Q: How does an antibody grip a surface where greasy side chains lie among charged and polar ones? That is the problem at this site on a bacterial DUF2185 domain-containing protein.

The target sequence is: MLRRVTKLNSERRKDDSWPFRDPPEVAVFISKKILSGEEWIYCVTHDADDGAWQFHPASGFISEDDVSIVSLRTVYQLDPSIESLVDLPLGHMAWRETQRNSWEIQKNET

The starting antibody Fv is: VH: DVQLQESGPSLVKPSQTLSLTCSVTGDSITSQIWSWIRKFPGNRLEYMGYVFNRRFSGYNPSLKSRISITRDTSKNQYYLDLNSVTTEDTATYYCANAFPFYWGQGTLVTVSA VL: DIVLTQSPATLSVTPGNSVSLSCRASQSVLEGLHWYQQKSHESPRLLIKYASELNSGIPSRFSGSGSGTDFTLSINSVETEDFGMYFCQQNLHSPYTFGGGTKLEIK

The two are predicted to dock like this:
């Protein structure tokens, strides 16, 4: 299970400017295509089973051939708009039709 | 205060499988992504790969299908298996977290006839 | 694979002097570049993470700078315990890769 910083109150960012309850150095899964700039973050999942964050391109959910691991800090630096998802619950996903659209949140069917 | 400790043989014959264990204390093995790194004679470091769960494991393409990294959550251990070793696999082997910011002490494995 | 080229390969210095070690990436790694020290018979010790962030417990005489492809580790007033190997490492692009190292030795 990926470790996260447990902060029950996320209404305000802390003095260190880190917005997530998870520590900045938690490992997350992301598409190689997003890291290269070929695609953008279309969908974010926050897995119920292990607490993992996953960042998927519009071309589909990441597969073993497309996955990389990086820190959450790296993803935040790459796309600060994920700050809107600091409260995304376990077992939920967020998606958007374009990079400029607001996120739509949905509970994952398990 | 997470601690990582490698264990296994120090001498392996060519063509055999190198098998190492990493024991993790001070944290649950499920709390992070864990990896293996090796350092060859001459100070070259190679990130070998990582293990997480059955969906995601990542191996260095240079090791192709020779490598397997697995875990046992009941023992809080993870493992390296490297098949068909040659003398070029002689190295100090380290377990570590994913990035790899935390390292074990390392164990020297010599591949020799 | 991202190639990290460290220079110089060996750096001889008198204790008390300051040095800079270079790491150049074959393509941008943004700020996903980290510095390690390794002394004989020890595991690597993280010094600097994310190009410039000093790791907890590391003396302030160590500092890092750079982004993208060109990175520098600086050691102000080198002390005798600082001699050893220094490696840069990137963790932005798989597979993660290390530089070939710079040996810091007494002049």
């Amino acid at each position: 299970m990926l470790r996260r910083v447990t902060k029950l109150n996320s209404e305000r960012r802390k003095d260190d400017s880190w917005p997530f309850r998870d520590p900045p150095e938690v490992a997350v899964f992301i598409s190689k295509k997003i890291l290269s700039g070929e695609e953008w973050i279309y969908c974010v999942t926050h897995d119920a089973d292990d607490g993992a964050w996953q960042f998927h391109p519009a071309s589909g959910f990441i597969s073993e051939d497309d996955v990389s691991i990086v820190s959450l800090r790296t993803v935040y630096q790459l796309d600060p708009s994920i700050e809107s998802l600091v409260d995304l619950p376990l077992g939920h996903m967020a998606w958007r039709e374009t990079q400029r659209n607001s996120w739509e949140i949905q509970k994952n069917e398990t | 205060d997470v601690q990582l400790q490698e264990s296994g043989p120090s001498l392996v014959k060519p063509s055999q499988t190198l098998s190492l264990t990493c024991s993790v204390t001070g944290d649950s093995i499920t709390s992070q992504i864990w990896s293996w790194i090796r350092k060859f004679p001459g100070n070259r470091l190679e990130y070998m790969g990582y293990v997480f769960n059955r969906r995601f494991s990542g191996y260095n393409p240079s090791l192709k299908s020779r490598i397997s990294i697995t875990r046992d959550t009941s023992k809080n251990q993870y493992y390296l298996d490297l098949n068909s070793v040659t003398t070029e696999d002689t190295a100090t082997y380290y377990c570590a977290n994913a990035f790899p910011f935390y390292w074990g002490q390392g164990t020297l494995v010599t591949v020799s006839a | 694979d991202i190639v990290l080229t460290q220079s110089p390969a060996t750096l001889s210095v008198t204790p008390g002097n300051s040095v800079s070690l270079s790491c150049r990436a074959s393509q941008s790694v943004l700020e996903g570049l980290h510095w390690y020290q390794q002394k004989s018979h020890e595991s690597p010790r993280l010094l600097i993470k994310y190009a410039s962030e000093l790791n907890s417990g590391i003396p302030s005489r160590f500092s890092g700078s750079g982004s993208g492809t060109d990175f520098t580790l600086s050691i102000n007033s080198v002390e005798t315990e600082d001699f050893g190997m220094y490696f840069c490492q990137q963790n932005l692009h798989s597979p993660y890769t290390f530089g070939g190292g710079t040996k810091l030795e007494i002049k």

A: It has to cover exposed carbon without cutting polar groups off from water or a partner. The structures and binding changes here all come from computed predictions, not measurements. H: and L: mark the binder's heavy and light chains, each numbered sequentially, and target residues have no prefix. Each design is compared with the template, the best one so far.

Q: Would H:Tyr50→Glu with L:Leu92→Ile tighten or loosen the grip?

A: Loosen it, by prediction. H:Tyr50 rests against Ile69, while L:Leu92 grazes Leu35, Val70 and Thr74. The variant cannot be placed reliably. A charge beside Ile69 is a plausible cost, though neither swap is isolated.

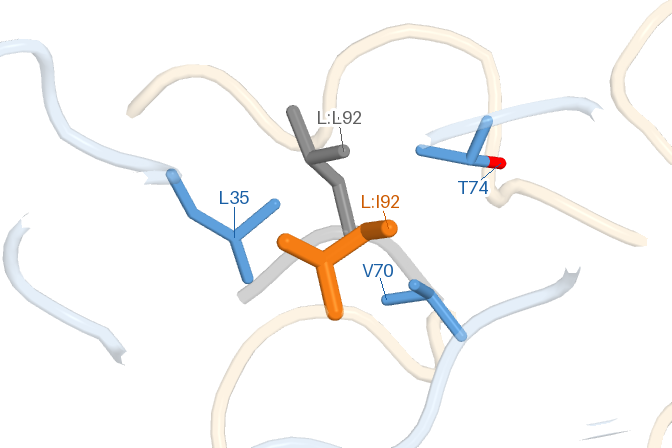
L:Leu92→Ile near Leu35, Val70 and Thr74, with the old side chain gray, the new one orange and target residues blue. Only one of the repeated predictions is pictured each time, with dashes for its possible hydrogen bonds; a bond that most other predictions lack is treated as absent in the text.

Q: Would H:Asn53→Ser with H:Phe56→Tyr hurt binding?

A: No, predicted binding holds steady. In CDR-H2, serine keeps asparagine's hydrogen bond to Asp50. As the pose shifts, tyrosine still covers Phe29 and Gln54 but trades packing on Ile62 and Val67 for hydrogen bonds to Asp47 and Gln54, perhaps an even exchange. The template stays.

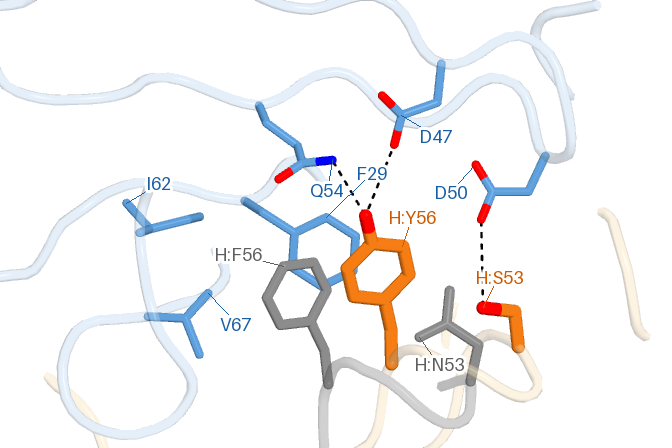
H:Phe56→Tyr and H:Asn53→Ser with Phe29, Asp47, Asp50 and Gln54.

Q: Would H:Ile33→Val with H:Arg55→Asp be preferred over the template?

A: No, neither is predicted to bind better. Valine in CDR-H1 keeps Ala27 and Ile69 but loses Phe29, and aspartate gives up arginine's faint touch on Gln54 and Glu64. The pose shifts and sheds other packing too, so the contacts leave the tie unexplained.

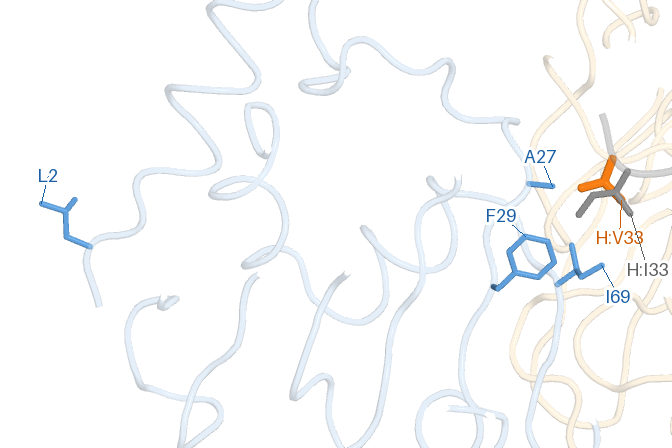
H:Ile33→Val beside Ala27, Phe29 and Ile69.

Q: Would H:Ser31→Leu with H:Gln32→Ile strengthen or weaken the hold?

A: Weaken it greatly, in the model, leaving no dependable pose. Neither original CDR-H1 residue has a steady target contact, so no lost interaction accounts for this. The greasy replacements may disturb the loop.

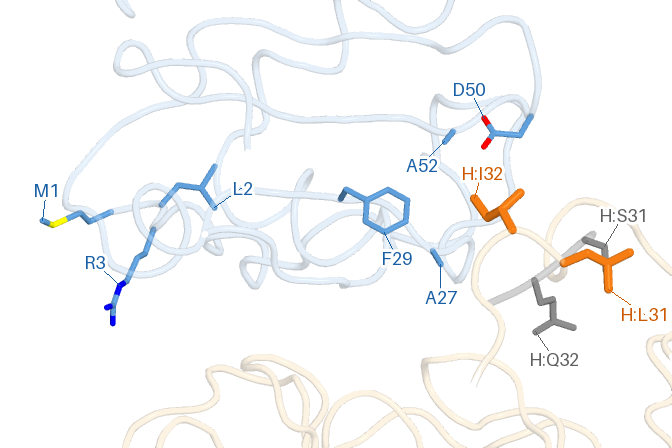
H:Ser31→Leu and H:Gln32→Ile near Leu2, Arg3 and Phe29.

Q: Would L:Lys49→Arg hurt the grip?

A: No, it is predicted to improve it, and this becomes the template. Both side chains at this framework position form a salt bridge with Glu25. Arginine's broad charged group may meet the carboxylate more favorably, despite lying near the like-charged Arg73.

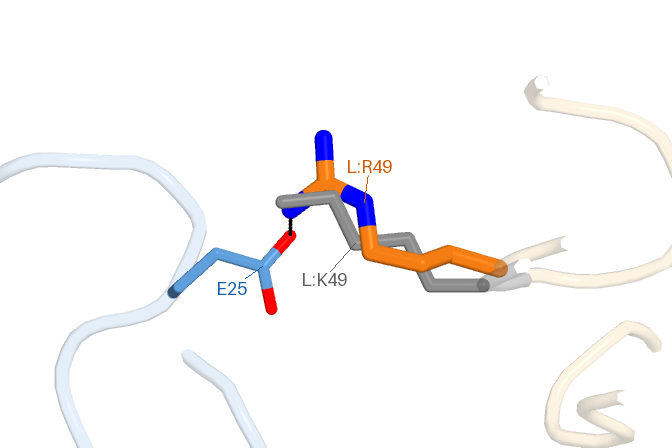
L:Lys49→Arg beside Glu25.

Q: Would H:Arg55→Glu with L:Arg49→Lys beat that template?

A: No, the template is expected to bind better. Lysine still pairs with Glu25 in a shifted pose, while H:Glu55 brushes only Glu64, where arginine also reaches Gln54. Undoing the previous gain probably contributes, and acid beside acid may too.

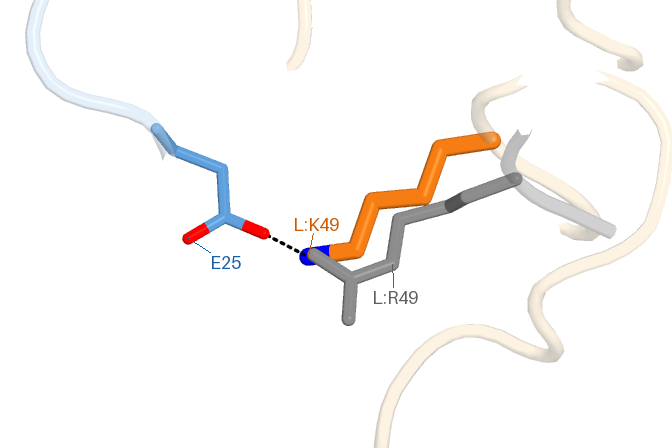
L:Arg49→Lys beside Glu25.

Q: Would H:Ala98→Gly with H:Phe101→Leu tighten or loosen the grip?

A: Loosen it sharply, as computed. These CDR-H3 positions lose light touches on Ile69 and Glu25, respectively. The binder shifts, gaining packing on Ile69 and Ser71 but losing some on Phe29, Asp50 and Gln54. The original pair may brace the loop.

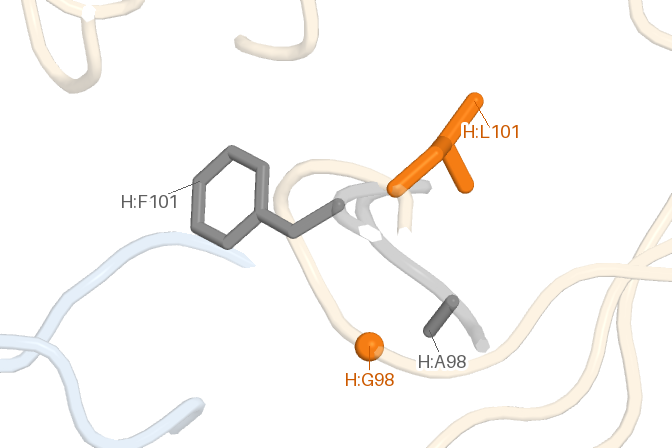
H:Phe101→Leu and H:Ala98→Gly, with the old binder laid onto the new pose and no target residue close enough to draw.

Q: Would L:Leu30→Phe with L:Ser94→Arg harm binding?

A: Yes, predicted binding is far weaker. L:Leu30 skims Leu78, and L:Ser94 skims Lys32 and Ser68. With no trustworthy pose for the variant, crowding or repulsion from Lys32 is only a guess.

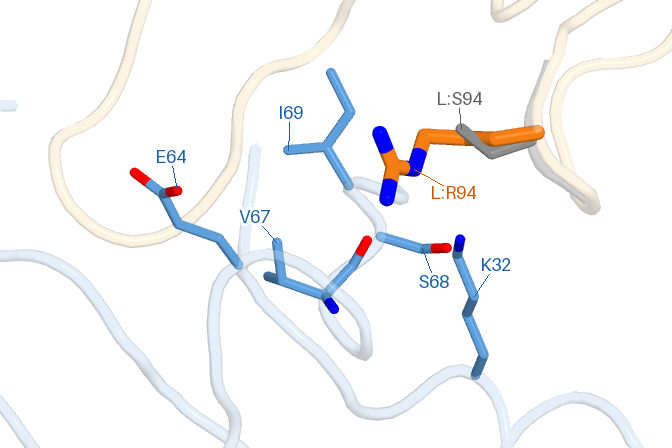
L:Ser94→Arg near Lys32, Glu64 and Ser68, with the variant laid onto the earlier design's pose.

Q: Would H:Phe99→His with L:Tyr50→Ile be favored over the template?

A: No, the template is predicted to bind far better. H:Phe99 lies across Val26, Ala27, Val70 and Ser71, while L:Tyr50 leans on Arg73 and hydrogen-bonds to Glu25 and Ser71. Histidine is more polar and isoleucine has no hydroxyl, which may be why no clear pose emerges.

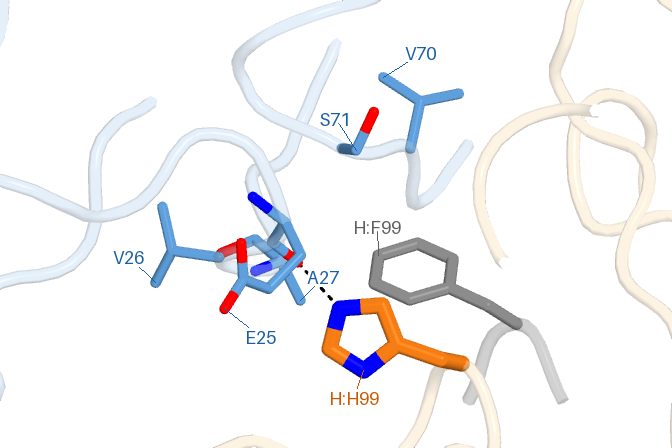
H:Phe99→His among Val26, Ala27, Val70 and Ser71.

Q: Would H:Phe52→Trp with L:Leu30→Phe firm up or slacken the hold?

A: Slacken it greatly, by prediction, and the placement becomes uncertain. H:Phe52 fits against Phe29 and Asp50, where tryptophan may be too large. L:Phe30, replacing the leucine near Leu78, now appears in two poor designs, but never alone.

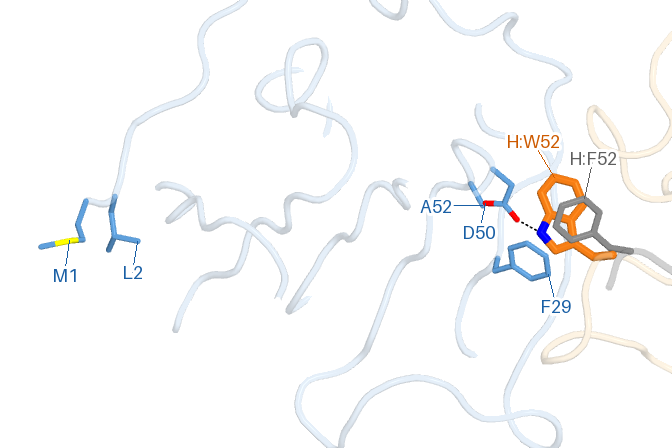
H:Phe52→Trp near Phe29, Asp50 and Ala52.

Q: Would H:Ser31→Arg with H:Ile33→Phe hurt the grip?

A: Yes, modelled binding falls steeply, with no reliable pose. H:Ile33 nestles among Ala27, Phe29 and Ile69, a space that seems to accept valine but may not fit a ring. H:Ser31 has no steady contact, yet both designs replacing it fare badly.

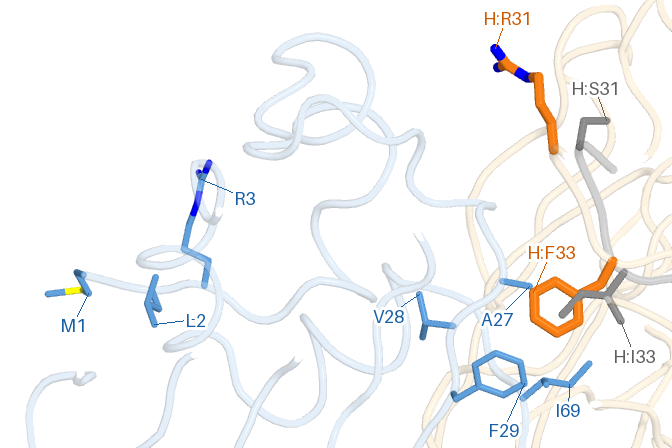
H:Ile33→Phe and H:Ser31→Arg with Arg3, Ala27, Phe29 and Ile69.

Q: Would L:Gly32→Asp with L:Leu92→Phe be preferred over the template?

A: Yes, it is predicted to bind far better and becomes the template. Where glycine makes no lasting contact, aspartate in CDR-L1 touches Thr74 and hydrogen-bonds to it. Phenylalanine in CDR-L3 presses on Leu35 and Thr74, which leucine only grazes. L:Arg49 also no longer sits close to Arg73. Together the swaps seem to fill a gap against the target's helices, though their shares cannot be separated.

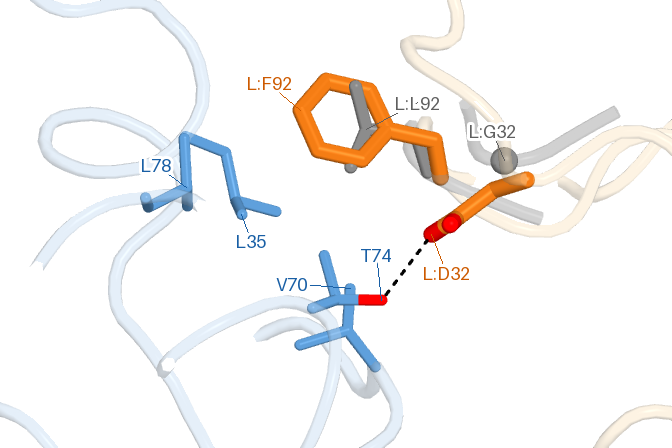
L:Leu92→Phe and L:Gly32→Asp with Leu35, Val70, Thr74 and Leu78.

Q: Would L:His93→Val with L:Ser94→Thr tighten or loosen the grip?

A: Tighten it, in the model, and both carry forward. Histidine has no steady partner, whereas valine packs against Lys32 and Leu35, plausibly suiting their nonpolar parts. Serine's faint contacts become backbone hydrogen bonds to Lys32 and Ser68, plus a side-chain bond to Ser68. The pose shifts, bringing H:Phe52 onto Leu2 and H:Lys64 into a salt bridge with Asp65, while L:Tyr50 loses its bond to Ser71.

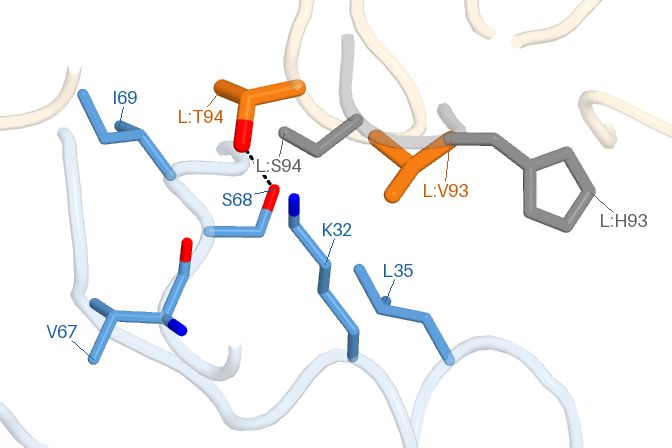
L:Ser94→Thr and L:His93→Val with Lys32, Leu35 and Ser68.

Q: Would H:Asn53→Met with H:Phe56→Leu impair binding?

A: Yes, it is expected to weaken it. Methionine touches Asp50 but cannot supply asparagine's hydrogen bond. Leucine hardly reaches Phe29, whereas the ring covers both Phe29 and Gln54. The earlier serine and tyrosine pair keeps bond and ring, suggesting that at least one matters.

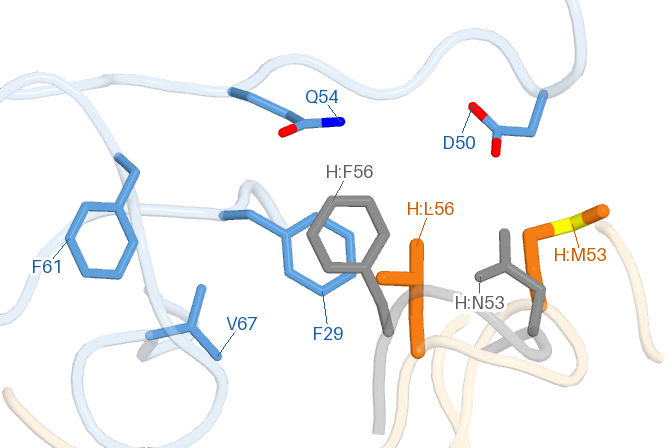
H:Phe56→Leu and H:Asn53→Met near Phe29, Asp50 and Gln54.

Q: Would H:Tyr102→Phe outdo the template?

A: No, predicted binding is about equal, so the template stays. This CDR-H3 tyrosine has no stable target contact and phenylalanine merely brushes Val5, so the hydroxyl seems dispensable.

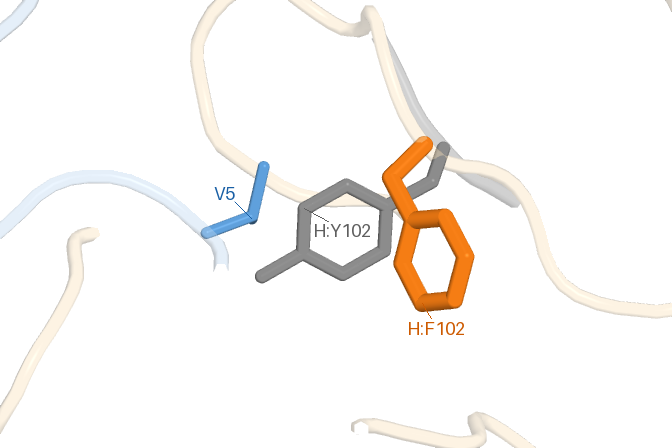
H:Tyr102→Phe near Val5.

Q: Would H:Asn53→Tyr with L:Asn91→Glu strengthen or weaken the hold?

A: Weaken it considerably, as computed. Tyrosine forfeits the hydrogen bond to Asp50. Glutamate, like the asparagine it replaces, skims Ile69 and Val70, a greasy setting likely to penalize charge. H:Arg55 gains packing on Phe29, but H:Phe56 loses it on Gln54 and L:Tyr96 on Ile69.

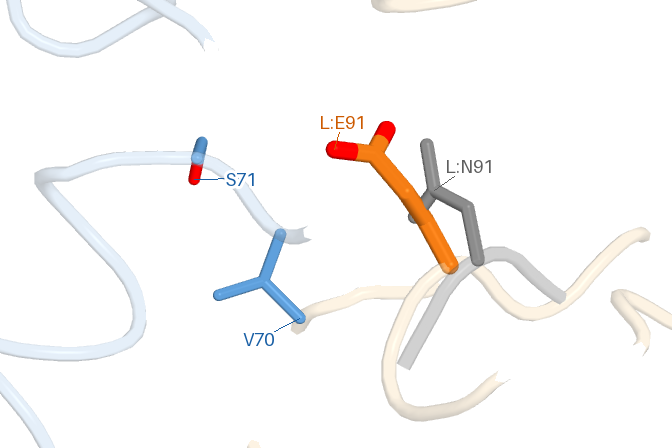
L:Asn91→Glu beside Val70 and Ser71.

Q: Would L:Val93→Phe hurt the grip?

A: No, it is predicted to hold steady, and valine stays. Either side chain lies against Lys32 and Leu35. New contacts with Ser68 may offset the loss of the L:Thr94 side-chain bond there and of L:Leu30 packing on Leu78.

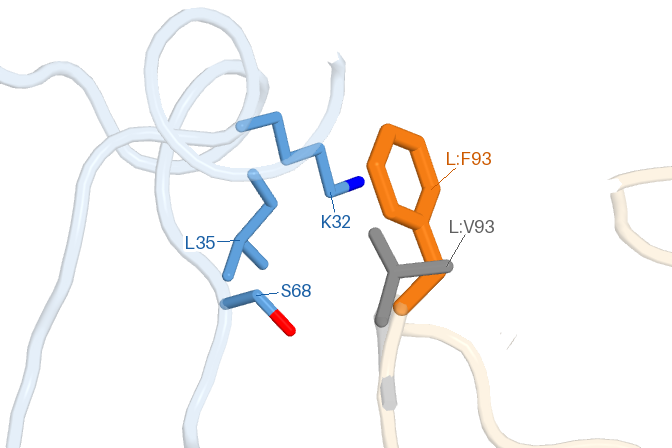
L:Val93→Phe with Lys32, Leu35 and Ser68.

Q: Which design comes out best overall?

A: The one carrying L:Gly32→Asp, L:Lys49→Arg, L:Leu92→Phe, L:His93→Val and L:Ser94→Thr. Its interface is modelled with confidence, and its predicted binding is far better than the start's.

Its sequence is: VH: DVQLQESGPSLVKPSQTLSLTCSVTGDSITSQIWSWIRKFPGNRLEYMGYVFNRRFSGYNPSLKSRISITRDTSKNQYYLDLNSVTTEDTATYYCANAFPFYWGQGTLVTVSA VL: DIVLTQSPATLSVTPGNSVSLSCRASQSVLEDLHWYQQKSHESPRLLIRYASELNSGIPSRFSGSGSGTDFTLSINSVETEDFGMYFCQQNFVTPYTFGGGTKLEIK

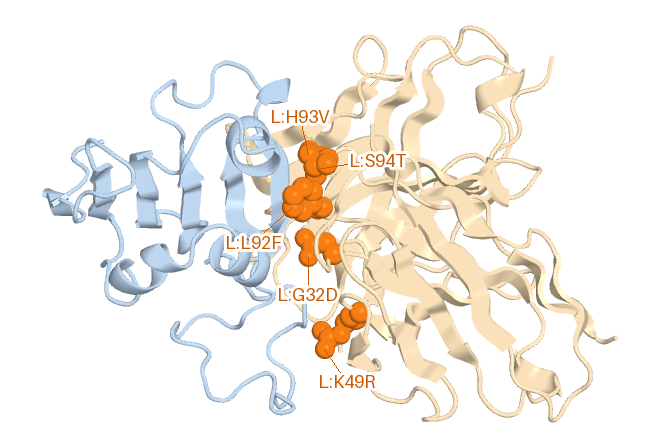
The whole final complex, with the target pale blue, the binder pale orange and side chains that differ from the start as orange spheres.

Q: What does this target want from a binder?

A: The predictions favor a hydrophobic center over Ala27, Phe29, Ile69 and Val70, built from a modest branched side chain at H:33 and rings at H:50, H:52, H:56, H:99 and L:96. The gains come from the light chain, where L:Phe92 and a nonpolar L:93 cover Leu35 and its neighbors.

Around that center, they favor compact hydrogen-bonding partners: asparagine or serine at H:53 for Asp50, L:Asp32 for Thr74 and L:Thr94 for Ser68. L:Glu53 pairs with Arg73. Arginine is preferred to lysine at L:49, although its Glu25 bridge is not among the final design's main contacts.

They disfavor acids beside Ile69 and Val70, losing the Asp50 bond, shrinking H:98 and H:101, and adding bulk at H:31, H:33, H:52 or L:30. These cautions all come from paired swaps, so blame on any single position remains an inference.